# Design review: a nanobody against a SegE-like GIY-YIG domain

The target was a putative endonuclease from Acetobacteraceae, a SegE-like GIY-YIG domain-containing protein, and the sequence used may be just one domain of it.

Target sequence: MYEVGHWQSPYTEDQINSSAGFTYLITHRESGVMYVGKKFTQSIRRKPVKGKVRKRKEVSRSNWLTYTSSSKYVNEGISKFGKNAFEFEILNIYSSRAETNYGELEEQVRRDVLRARDSEGNFQYCNLNIMCRFYRDKAKP

Starting nanobody (VHH, 114 residues): QVQLVESGGGLVQVGGSLRLSCVVSGSVSNLEKMGWYRQAPGKRREMVADIYINGDTIYAGSVKGRFTISRDNAKKTSYLQMNNVKPEDTGVYYCRLQGYGIYWGQGTQVTVSS

Folding the sequences together gives this model.
Amino acid sequence: MYEVGHWQSPYTEDQINSSAGFTYLITHRESGVMYVGKKFTQSIRRKPVKGKVRKRKEVSRSNWLTYTSSSKYVNEGISKFGKNAFEFEILNIYSSRAETNYGELEEQVRRDVLRARDSEGNFQYCNLNIMCRFYRDKAKP
Amino acid sequence: QVQLVESGGGLVQVGGSLRLSCVVSGSVSNLEKMGWYRQAPGKRREMVADIYINGDTIYAGSVKGRFTISRDNAKKTSYLQMNNVKPEDTGVYYCRLQGYGIYWGQGTQVTVSS
């Protein structure tokens, strides 16, 4: 395991930078509530090229090193309890954006992030949807 | 149903040593990370050490160099070797298993006497 910024990773920083993206797991240490997400390691911008109709593709490193999450729950928790109250782990890296998207889906389904509950009946994950298509049942335990 | 059973807690003198064990029983699909947490009176539960299935370890700064976590994957067991213990190590030590879910043991008391 490598320590890469706040990430605990089975991959080096160079390996992550050479990938298209990664899947990750965030854990609130005290409650055990988790979040599964993905992050692309590169930003793709298309810029005009002088004398051409087609725009030029520009690729740069994304903010993945400092990135925490798109989850409101996680980000509010970080603001309230501090970043050190959370574990940030890279699960896998991928060679394309499509494979990264599929990897996120696979991890989210395998872990049953919309339905899994702990021994006290609370949701084990704070994911609210999968692919912005399948949504959590709002019924309480 | 998954159960985590700690053993090895007790009274230990300052500067002494103690070895904790945690056995996972029952059906569990993922044993990726095993760990030890502790809770002192009046304080929040804090991470002490984690060990991944591949043997990689993470320690809290307060215990690094004094405590060693290990695991026996065949026995589904983790161990915490506590050396050169200090009064601030006093607390209830909980085994934690993290795979697809998180499971906790009932805790074992460690008391460091001065």
């Amino acid at each position: 395991m490598y320590e890469v910024g706040h990430w605990q990773s089975p991959y080096t920083e160079d390996q992550i930078n050479s990938s298209a993206g990664f899947t990750y797991l965030i854990t609130h240490r005290e409650s055990g509530v988790m979040y599964v997400g993905k992050k692309f390691t590169q930003s793709i911008r298309r810029k005009p090229v002088k004398g051409k109709v087609r725009k030029r593709k520009e690729v740069s490193r994304s903010n993945w090193l400092t990135y925490t999450s798109s989850s409101k729950y996680v980000n509010e928790g970080i603001s309230k309890f501090g970043k050190n109250a959370f574990e940030f782990e890279i699960l896998n890296i991928y060679s394309s954006r499509a494979e990264t998207n599929y990897g996120e889906l696979e991890e989210q389904v395998r872990r049953d992030v919309l339905r899994a509950r702990d021994s006290e009946g609370n949701f084990q994950y704070c994911n609210l949807n999968i692919m912005c298509r399948f949504y959590r049942d709002k019924a309480k335990p | 149903q998954v159960q985590l059973v700690e053993s090895g807690g007790g009274l230990v003198q300052v500067g002494g040593s103690l070895r904790l064990s945690c056995v996972v029983s029952g059906s569990v699909s993922n044993l990726e990370k095993m760990g030890w947490y502790r809770q002192a009176p009046g304080k929040r539960r804090e991470m002490v050490a984690d060990i991944y299935i591949n043997g990689d370890t993470i320690y809290a700064g307060s215990v690094k160099g004094r405590f060693t976590i290990s695991r026996d994957n065949a026995k589904k067991t983790s161990y915490l070797q506590m050396n050169n213990v200090k009064p601030e190590d006093t607390g209830v030590y909980y085994c934690r298993l993290q795979g697809y879910g998180i499971y906790w043991g009932q805790g074992t008391q460690v008391t460091v006497s001065s």

Residues are numbered sequentially along each chain, without an antibody numbering scheme. Every structure here, and every gain, loss or tie, was estimated by computation rather than measured.

The site centred on target strands carrying Thr27, Met34, Glu87 and Glu89. It extended to loop residues Met1, Glu30, Gln124 and Tyr125, and to a helix bearing Arg110 and Arg111. In the starting model, binder Lys33, Arg44 and Arg96 paired with the target's glutamates, CDR2 lay against target Met1 and Gln8, and binder Tyr100 in CDR3 rested on the helix arginines. Each variant was built from and compared with the working design, meaning the best one up to that point.

## The CDR3 glycines

The way I read the prediction, leucine in place of both binder Gly99 and Gly101 was a large loss for binding. Gly99 had only grazed target Arg111, and Gly101 had grazed Met34 and Gln124. With the leucines, the nanobody could not be placed reliably on the target. The loop may have needed glycine's small size or backbone freedom, though this variant did not separate the two positions.

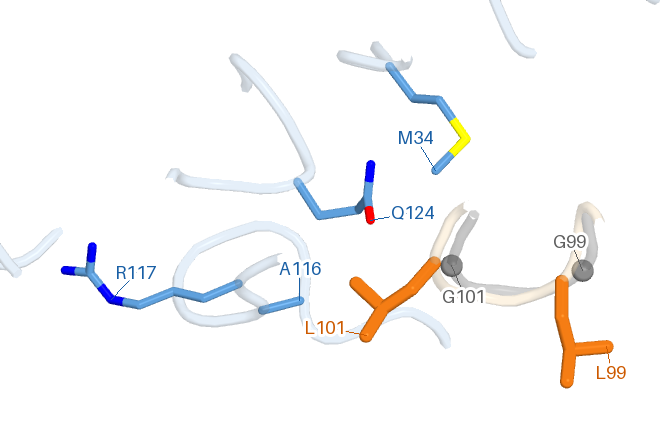
Leucines in place of Gly99 and Gly101, laid onto the earlier pose near target Met34, Ala116, Arg117 and Gln124, with old side chains gray, new ones orange and target residues blue. The close-ups each come from a single predicted structure, whose polar contacts are dashed; the text follows the consensus of the predictions, so the two can differ.

## CDR1 and CDR2 around Met1 and Glu89

Computed for glycine in place of binder Asn30, together with serine in place of Asp56: tighter binding. Position 30 made no lasting contact either way, and Ser56 did what the aspartate had done, lying against target Met1 and hydrogen bonding to its backbone. Elsewhere, binder Arg44 settled against target Glu30, and binder Glu32 came near the similarly charged Glu89. Shedding a negative charge may have suited this acidic site, but neither replacement could be credited alone. Both entered the working design.

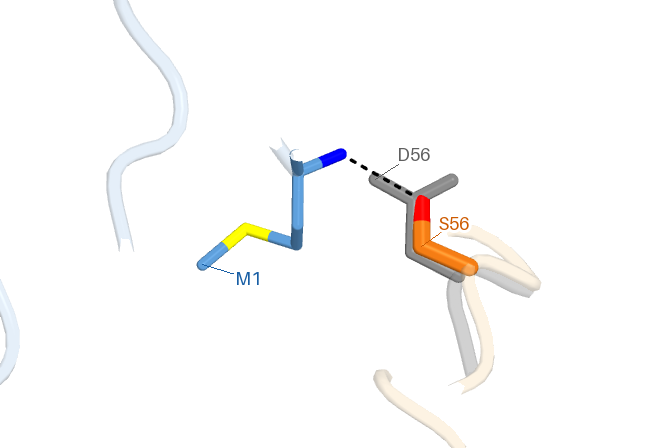
Serine in place of Asp56, beside target Met1.

Isoleucine in place of binder Leu31 helped predicted binding. Neither residue had a steady contact with the target. Binder Gln98 moved its hydrogen bond from target Thr27 to Glu89, and Arg44 gave up its new packing against Glu30. The effect was presumably indirect, perhaps through the shape of CDR1. Ile31 was carried forward.

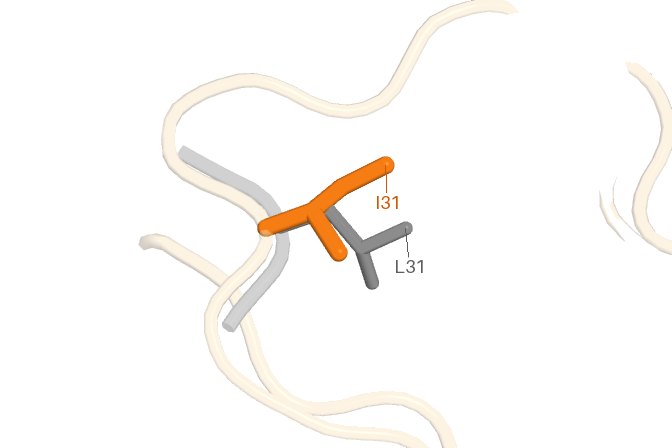
Isoleucine in place of Leu31, with no target residue close enough to draw.

Once histidine stood in place of binder Tyr52, the modelled interaction was badly undermined. Tyrosine had rested on target Met1 and hydrogen bonded to Glu89, whereas the shorter histidine kept only the Met1 contact. The binder also lost the Arg96 salt bridge to target Glu87 and the Gln98 bond to Glu89. New packing by binder Lys33, Tyr37 and Arg44 apparently did not make up for this looser hold on the glutamates.

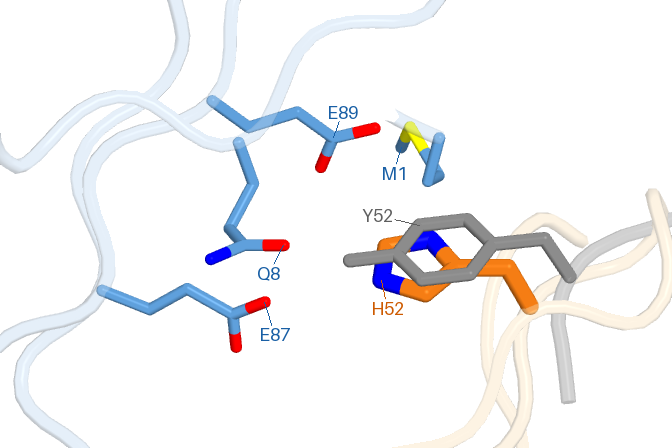
Histidine in place of Tyr52, with target Met1, Gln8, Glu87 and Glu89.

## CDR3 and its neighbours, from Glu87 to Gln124

The variant with only leucine in place of binder Gly101 was expected to bind far less tightly than the working design. The glycine's light touch on target Met34 and Gln124 gave way to a model with no dependable binding mode. This replacement was thus damaging even with Gly99 intact, which suggested that position 101 had little room for a side chain or needed a backbone shape that favors glycine.

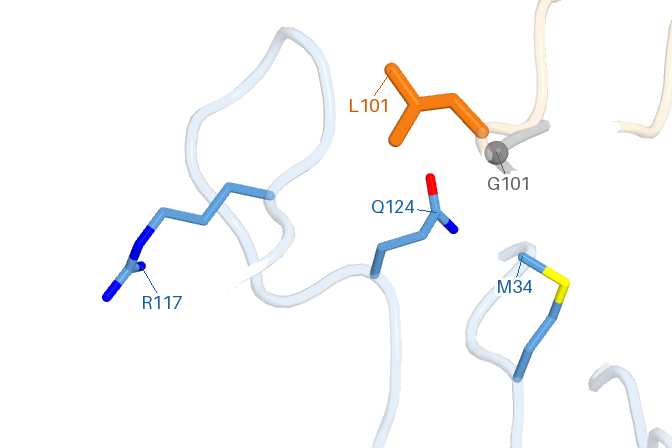
Leucine in place of Gly101, laid onto the earlier pose near target Met34, Arg117 and Gln124.

Introducing asparagine in place of binder Arg96 brought a steep decline in predicted binding. Arginine had formed a salt bridge with target Glu87, and without it no convincing complex emerged. Asparagine is short and neutral, so it probably offered neither the reach nor the charge for that pairing.

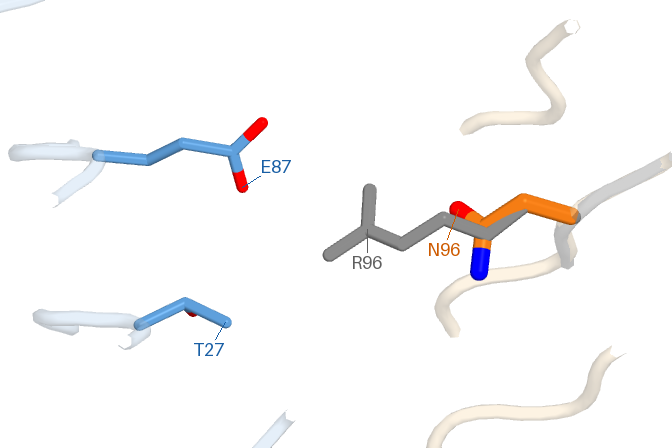
Asparagine in place of Arg96, laid onto the earlier pose near target Thr27 and Glu87.

As I read the models, glycine in place of binder Asp50, combined with glutamate in place of Gly101, was a major loss for binding. Asp50 had sat close to target Glu87, acid beside acid, and Gly101 had skimmed Met34 and Gln124. The variant's position on the target was too uncertain to interpret. A side chain at 101 was again a plausible cause, but the replacement at 50 could have contributed.

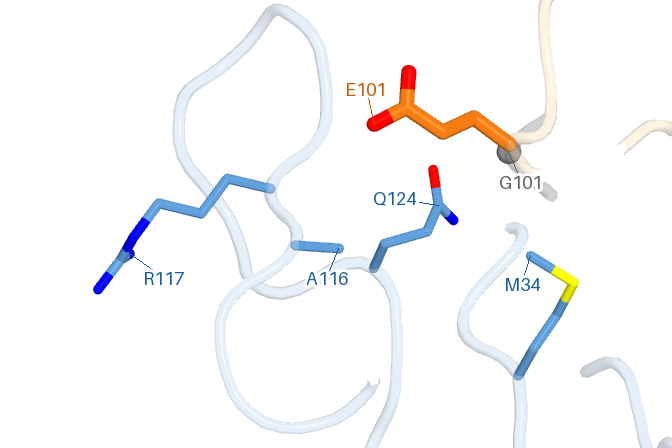
Glutamate in place of Gly101, laid onto the earlier pose near target Met34, Ala116, Arg117 and Gln124.

For aspartate in place of binder Ser56, with threonine in place of Ile102, the computed result was much weaker binding. Ser56 had held target Met1, and Ile102 had covered Gly32 and Met34, but the variant found no trustworthy pose. Because the starting design had docked with Asp56, suspicion fell more on the smaller, more polar threonine facing a greasy patch. That replacement was never tested alone.

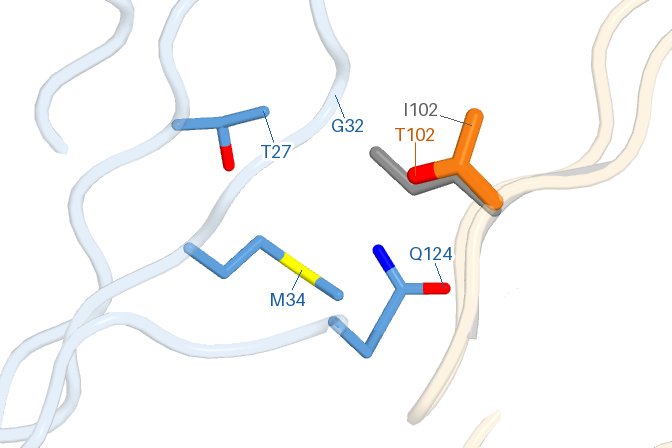
Threonine in place of Ile102, laid onto the earlier pose near target Thr27, Gly32, Met34 and Gln124.

## Facing Glu87, Glu89 and Met1

Aspartate in place of binder Tyr52 hurt predicted binding severely. It removed the ring that lay on target Met1 and the hydroxyl that could reach Glu89, and the model no longer settled on a clear arrangement. A short acid would offer little surface to methionine and would probably be repelled by the nearby glutamates.

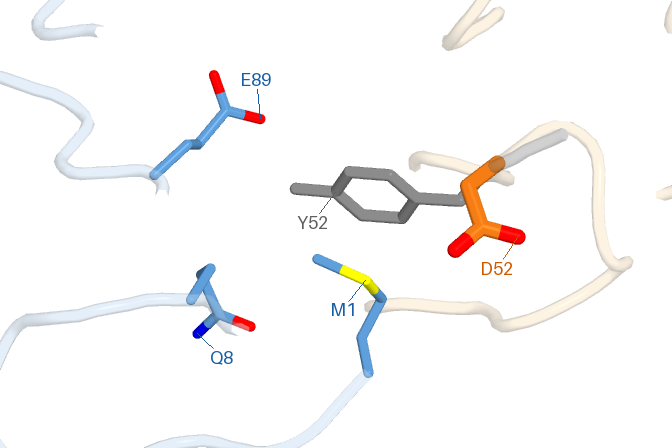
Aspartate in place of Tyr52, laid onto the earlier pose near target Met1, Gln8 and Glu89.

With histidine in place of binder Lys33, the computed interaction was greatly weakened. Lysine had formed salt bridges with target Glu87 and Glu89, while the histidine variant could not be docked with any certainty. Histidine is shorter and mostly uncharged at neutral pH, which likely made it a poor partner for these carboxylates.

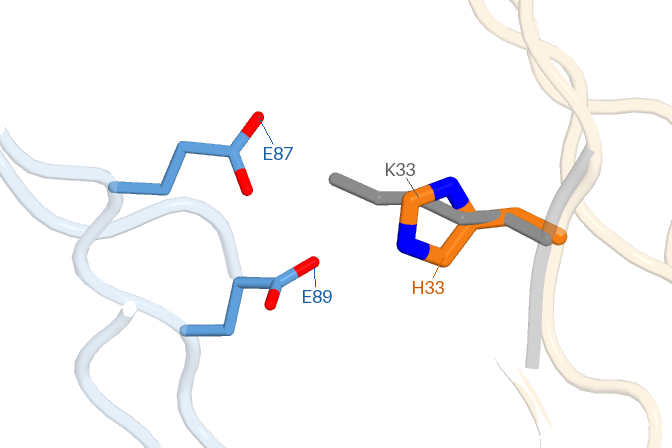
Histidine in place of Lys33, laid onto the earlier pose near target Glu87 and Glu89.

The variant with valine in place of binder Asn54 and lysine in place of Arg96 was predicted to bind much less tightly. Position 54 just brushed target Met1 before and after. Lys96 kept the positive charge, yet it lost the salt bridge to Glu87 and found no other stable partner. Binder Gln98 returned from target Glu89 to Thr27. The contacts hinted that arginine's longer reach and broad guanidinium group mattered, although a cost from the valine could not be excluded.

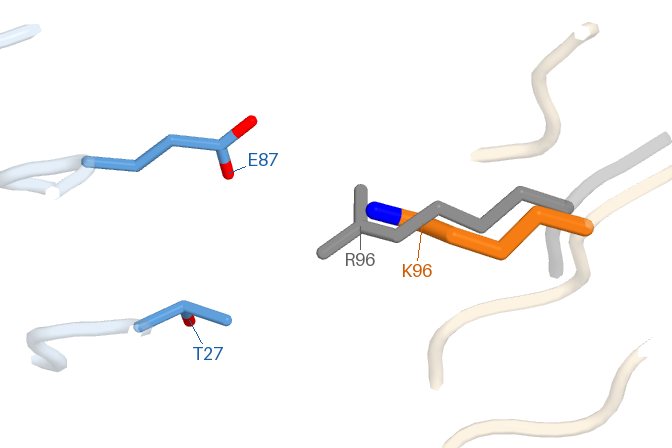
Lysine in place of Arg96, with target Thr27 and Glu87.

Putting threonine in place of binder Ser56 gave a decline in modelled binding. Threonine lay against target Met1 and hydrogen bonded to its backbone just as serine had, so the contacts did not explain the result. Its extra methyl group may have fitted the loop less comfortably.

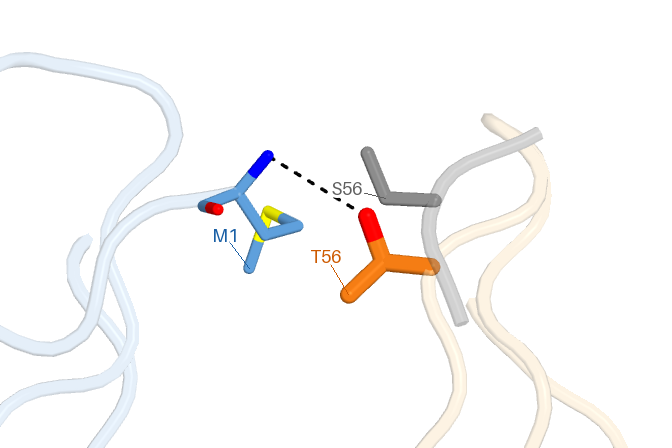
Threonine in place of Ser56, beside target Met1.

By my reading of the prediction, asparagine in place of binder Asp50 was a loss for binding. It removed the like-charge pairing with target Glu87 but made no steady contact of its own, and binder Gln98 switched from Glu89 to Thr27. Relieving the apparent repulsion therefore did not pay. Asp50 may have helped position basic residues on the binder, such as Lys33, though the contacts did not establish this.

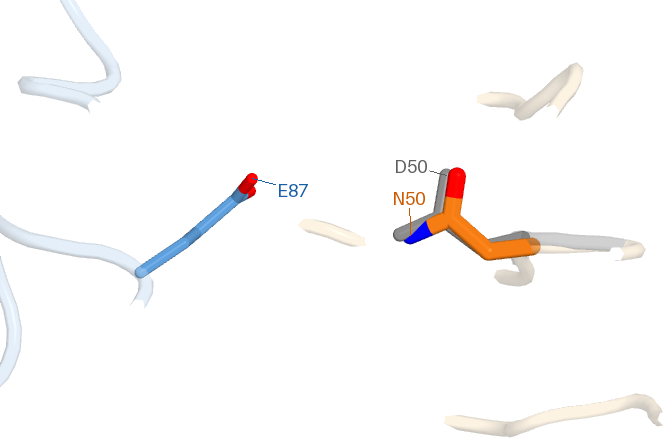
Asparagine in place of Asp50, near target Glu87.

Computed for arginine in place of binder Glu32: tighter binding to the target. The glutamate had sat near the like charge of target Glu89. Arginine formed a salt bridge with it and laid its long side chain against target Leu25 and Leu91, while binder Gln98 moved back to Thr27. Turning repulsion into attraction and adding nonpolar contact seemingly outweighed the new proximity to target Arg111, another positive charge. Arg32 joined the working design.

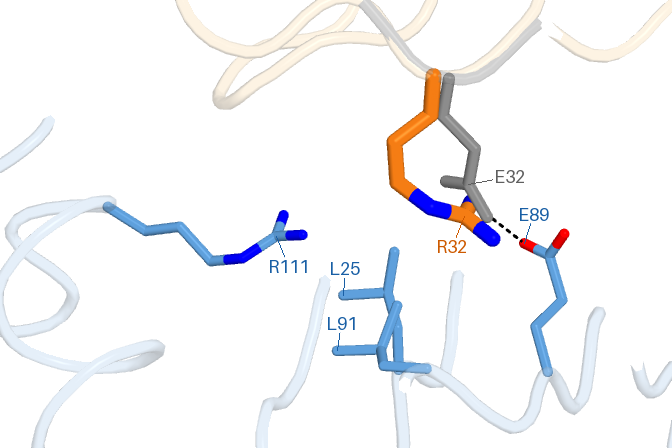
Arginine in place of Glu32, with target Leu25, Glu89, Leu91 and Arg111.

## Positions 52 and 96 with Arg32 present

Tryptophan in place of binder Tyr52 was about neutral for predicted binding. Like tyrosine, it rested on target Met1 and hydrogen bonded to Glu89, presumably through its ring NH. Elsewhere, contacts lapsed between binder Arg32 and target Leu25, binder Tyr37 and target Glu87, and binder Ile58 and target Gln8. The larger ring appeared to do the same job with no net advantage, so Tyr52 stayed.

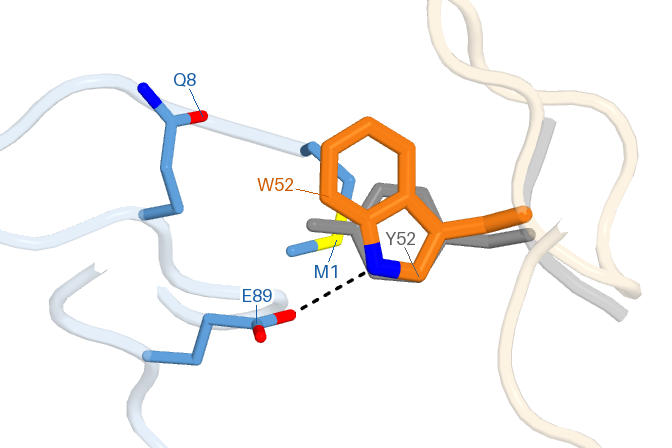
Tryptophan in place of Tyr52, with target Met1, Gln8 and Glu89.

Once methionine was in place of binder Arg96, the predicted interaction was heavily undermined. The salt bridge to target Glu87 disappeared, and methionine held no lasting contact. Binder Tyr37 also lost its bond to Glu87, and Arg32 left Leu25. A new bond from binder Tyr52 to Glu87 and packing of Arg44 on Glu30 did not compensate. Along with the asparagine and lysine variants, this suggested that the position needed both arginine's charge and its geometry.

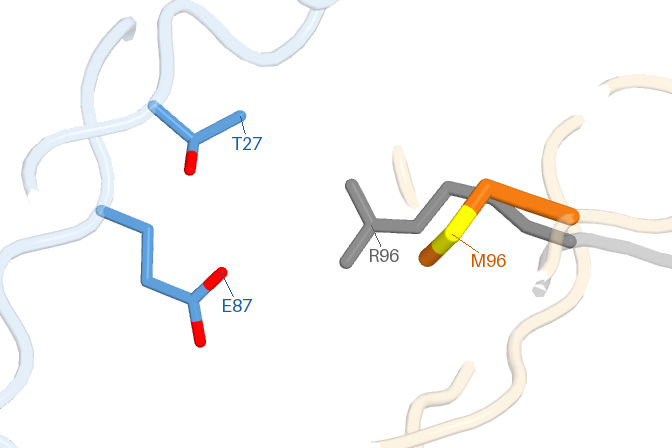
Methionine in place of Arg96, with target Thr27 and Glu87.

The variant with lysine in place of binder Tyr52 was expected to bind far more weakly than the working design. Lysine traded the contacts with target Met1 and Glu89 for a hydrogen bond to Gln8 and a salt bridge to Glu87. Binder Arg96 gained a bond to the backbone of target Arg29, but binder Arg32 left Leu91, and Tyr37 and Ser56 lost their bonds to Glu87 and Met1. The added positive charge found a partner, apparently at the expense of the surrounding fit.

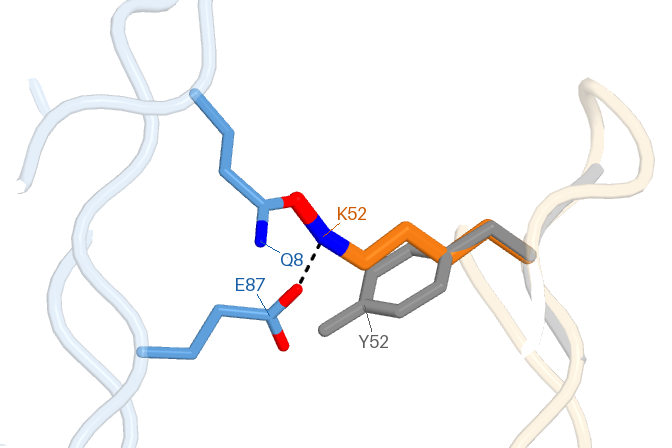
Lysine in place of Tyr52, with the old binder laid onto the new pose near target Gln8 and Glu87.

Introducing valine in place of binder Tyr52 produced a large drop in computed binding. Valine still touched target Met1 but could not hydrogen bond to Glu89. Binder Arg32 also lost its packing on target Leu25, as did Ile58 on Gln8. As with histidine, contact with Met1 alone seemed insufficient.

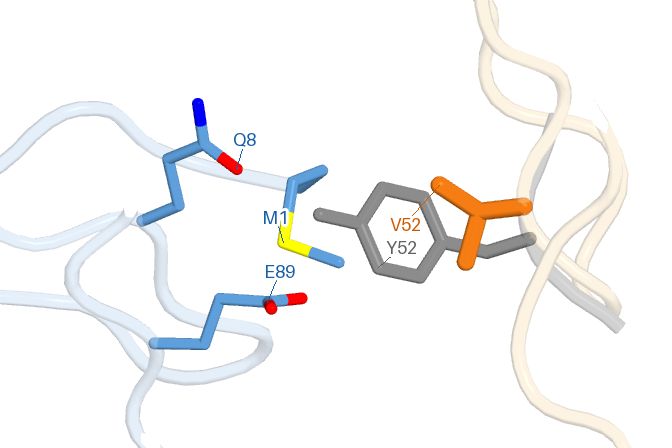
Valine in place of Tyr52, with target Met1, Gln8 and Glu89.

## The resulting interface

The best design overall was the Arg32 variant, which carried glycine in place of Asn30, isoleucine in place of Leu31, arginine in place of Glu32 and serine in place of Asp56. It was predicted to bind far better than the starting nanobody, and its interface was modelled with confidence.

Final sequence: QVQLVESGGGLVQVGGSLRLSCVVSGSVSGIRKMGWYRQAPGKRREMVADIYINGSTIYAGSVKGRFTISRDNAKKTSYLQMNNVKPEDTGVYYCRLQGYGIYWGQGTQVTVSS

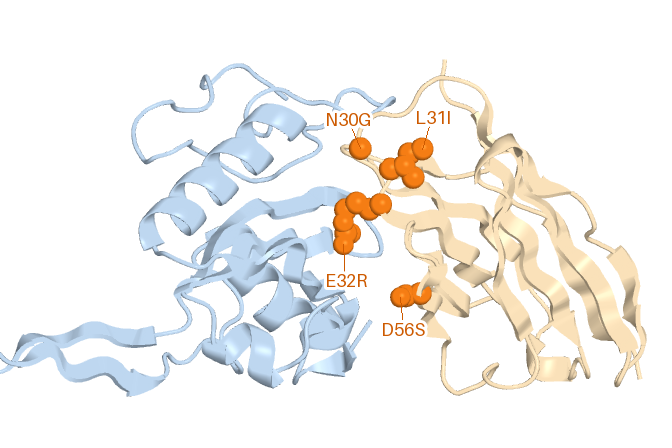
The whole final complex, with the target pale blue, the binder pale orange and the side chains that differ from the start as orange spheres.

## What this target wanted from a binder

The predictions favored long, basic side chains facing target Glu87 and Glu89. Binder Lys33 reached both, Arg96 paired with Glu87, and Arg32 paired with Glu89 while covering Leu25 and Leu91. At binder position 52 they favored a large aromatic residue, tyrosine or tryptophan, that could rest on target Met1 and also hydrogen bond to Glu89. Serine was preferred to threonine at 56, and isoleucine to leucine at 31.

In CDR3, the models supported keeping Gly101 and, less certainly, Gly99 and the hydrophobic Ile102 over target Gly32 and Met34. Binder Tyr37, Arg44, Ile58, Gln98 and Tyr100 also contacted the target, but were never replaced.

The predictions argued against adding bulk at 101, putting histidine at 33, exchanging Arg96, or putting a small or charged residue at 52. They also gave no support to adjusting charge indiscriminately: Asp50 did better than asparagine despite lying near target Glu87, and lysine at 52 did poorly despite making a salt bridge. Added positive charge was favored where it reached a target acid and left the neighbouring packing intact.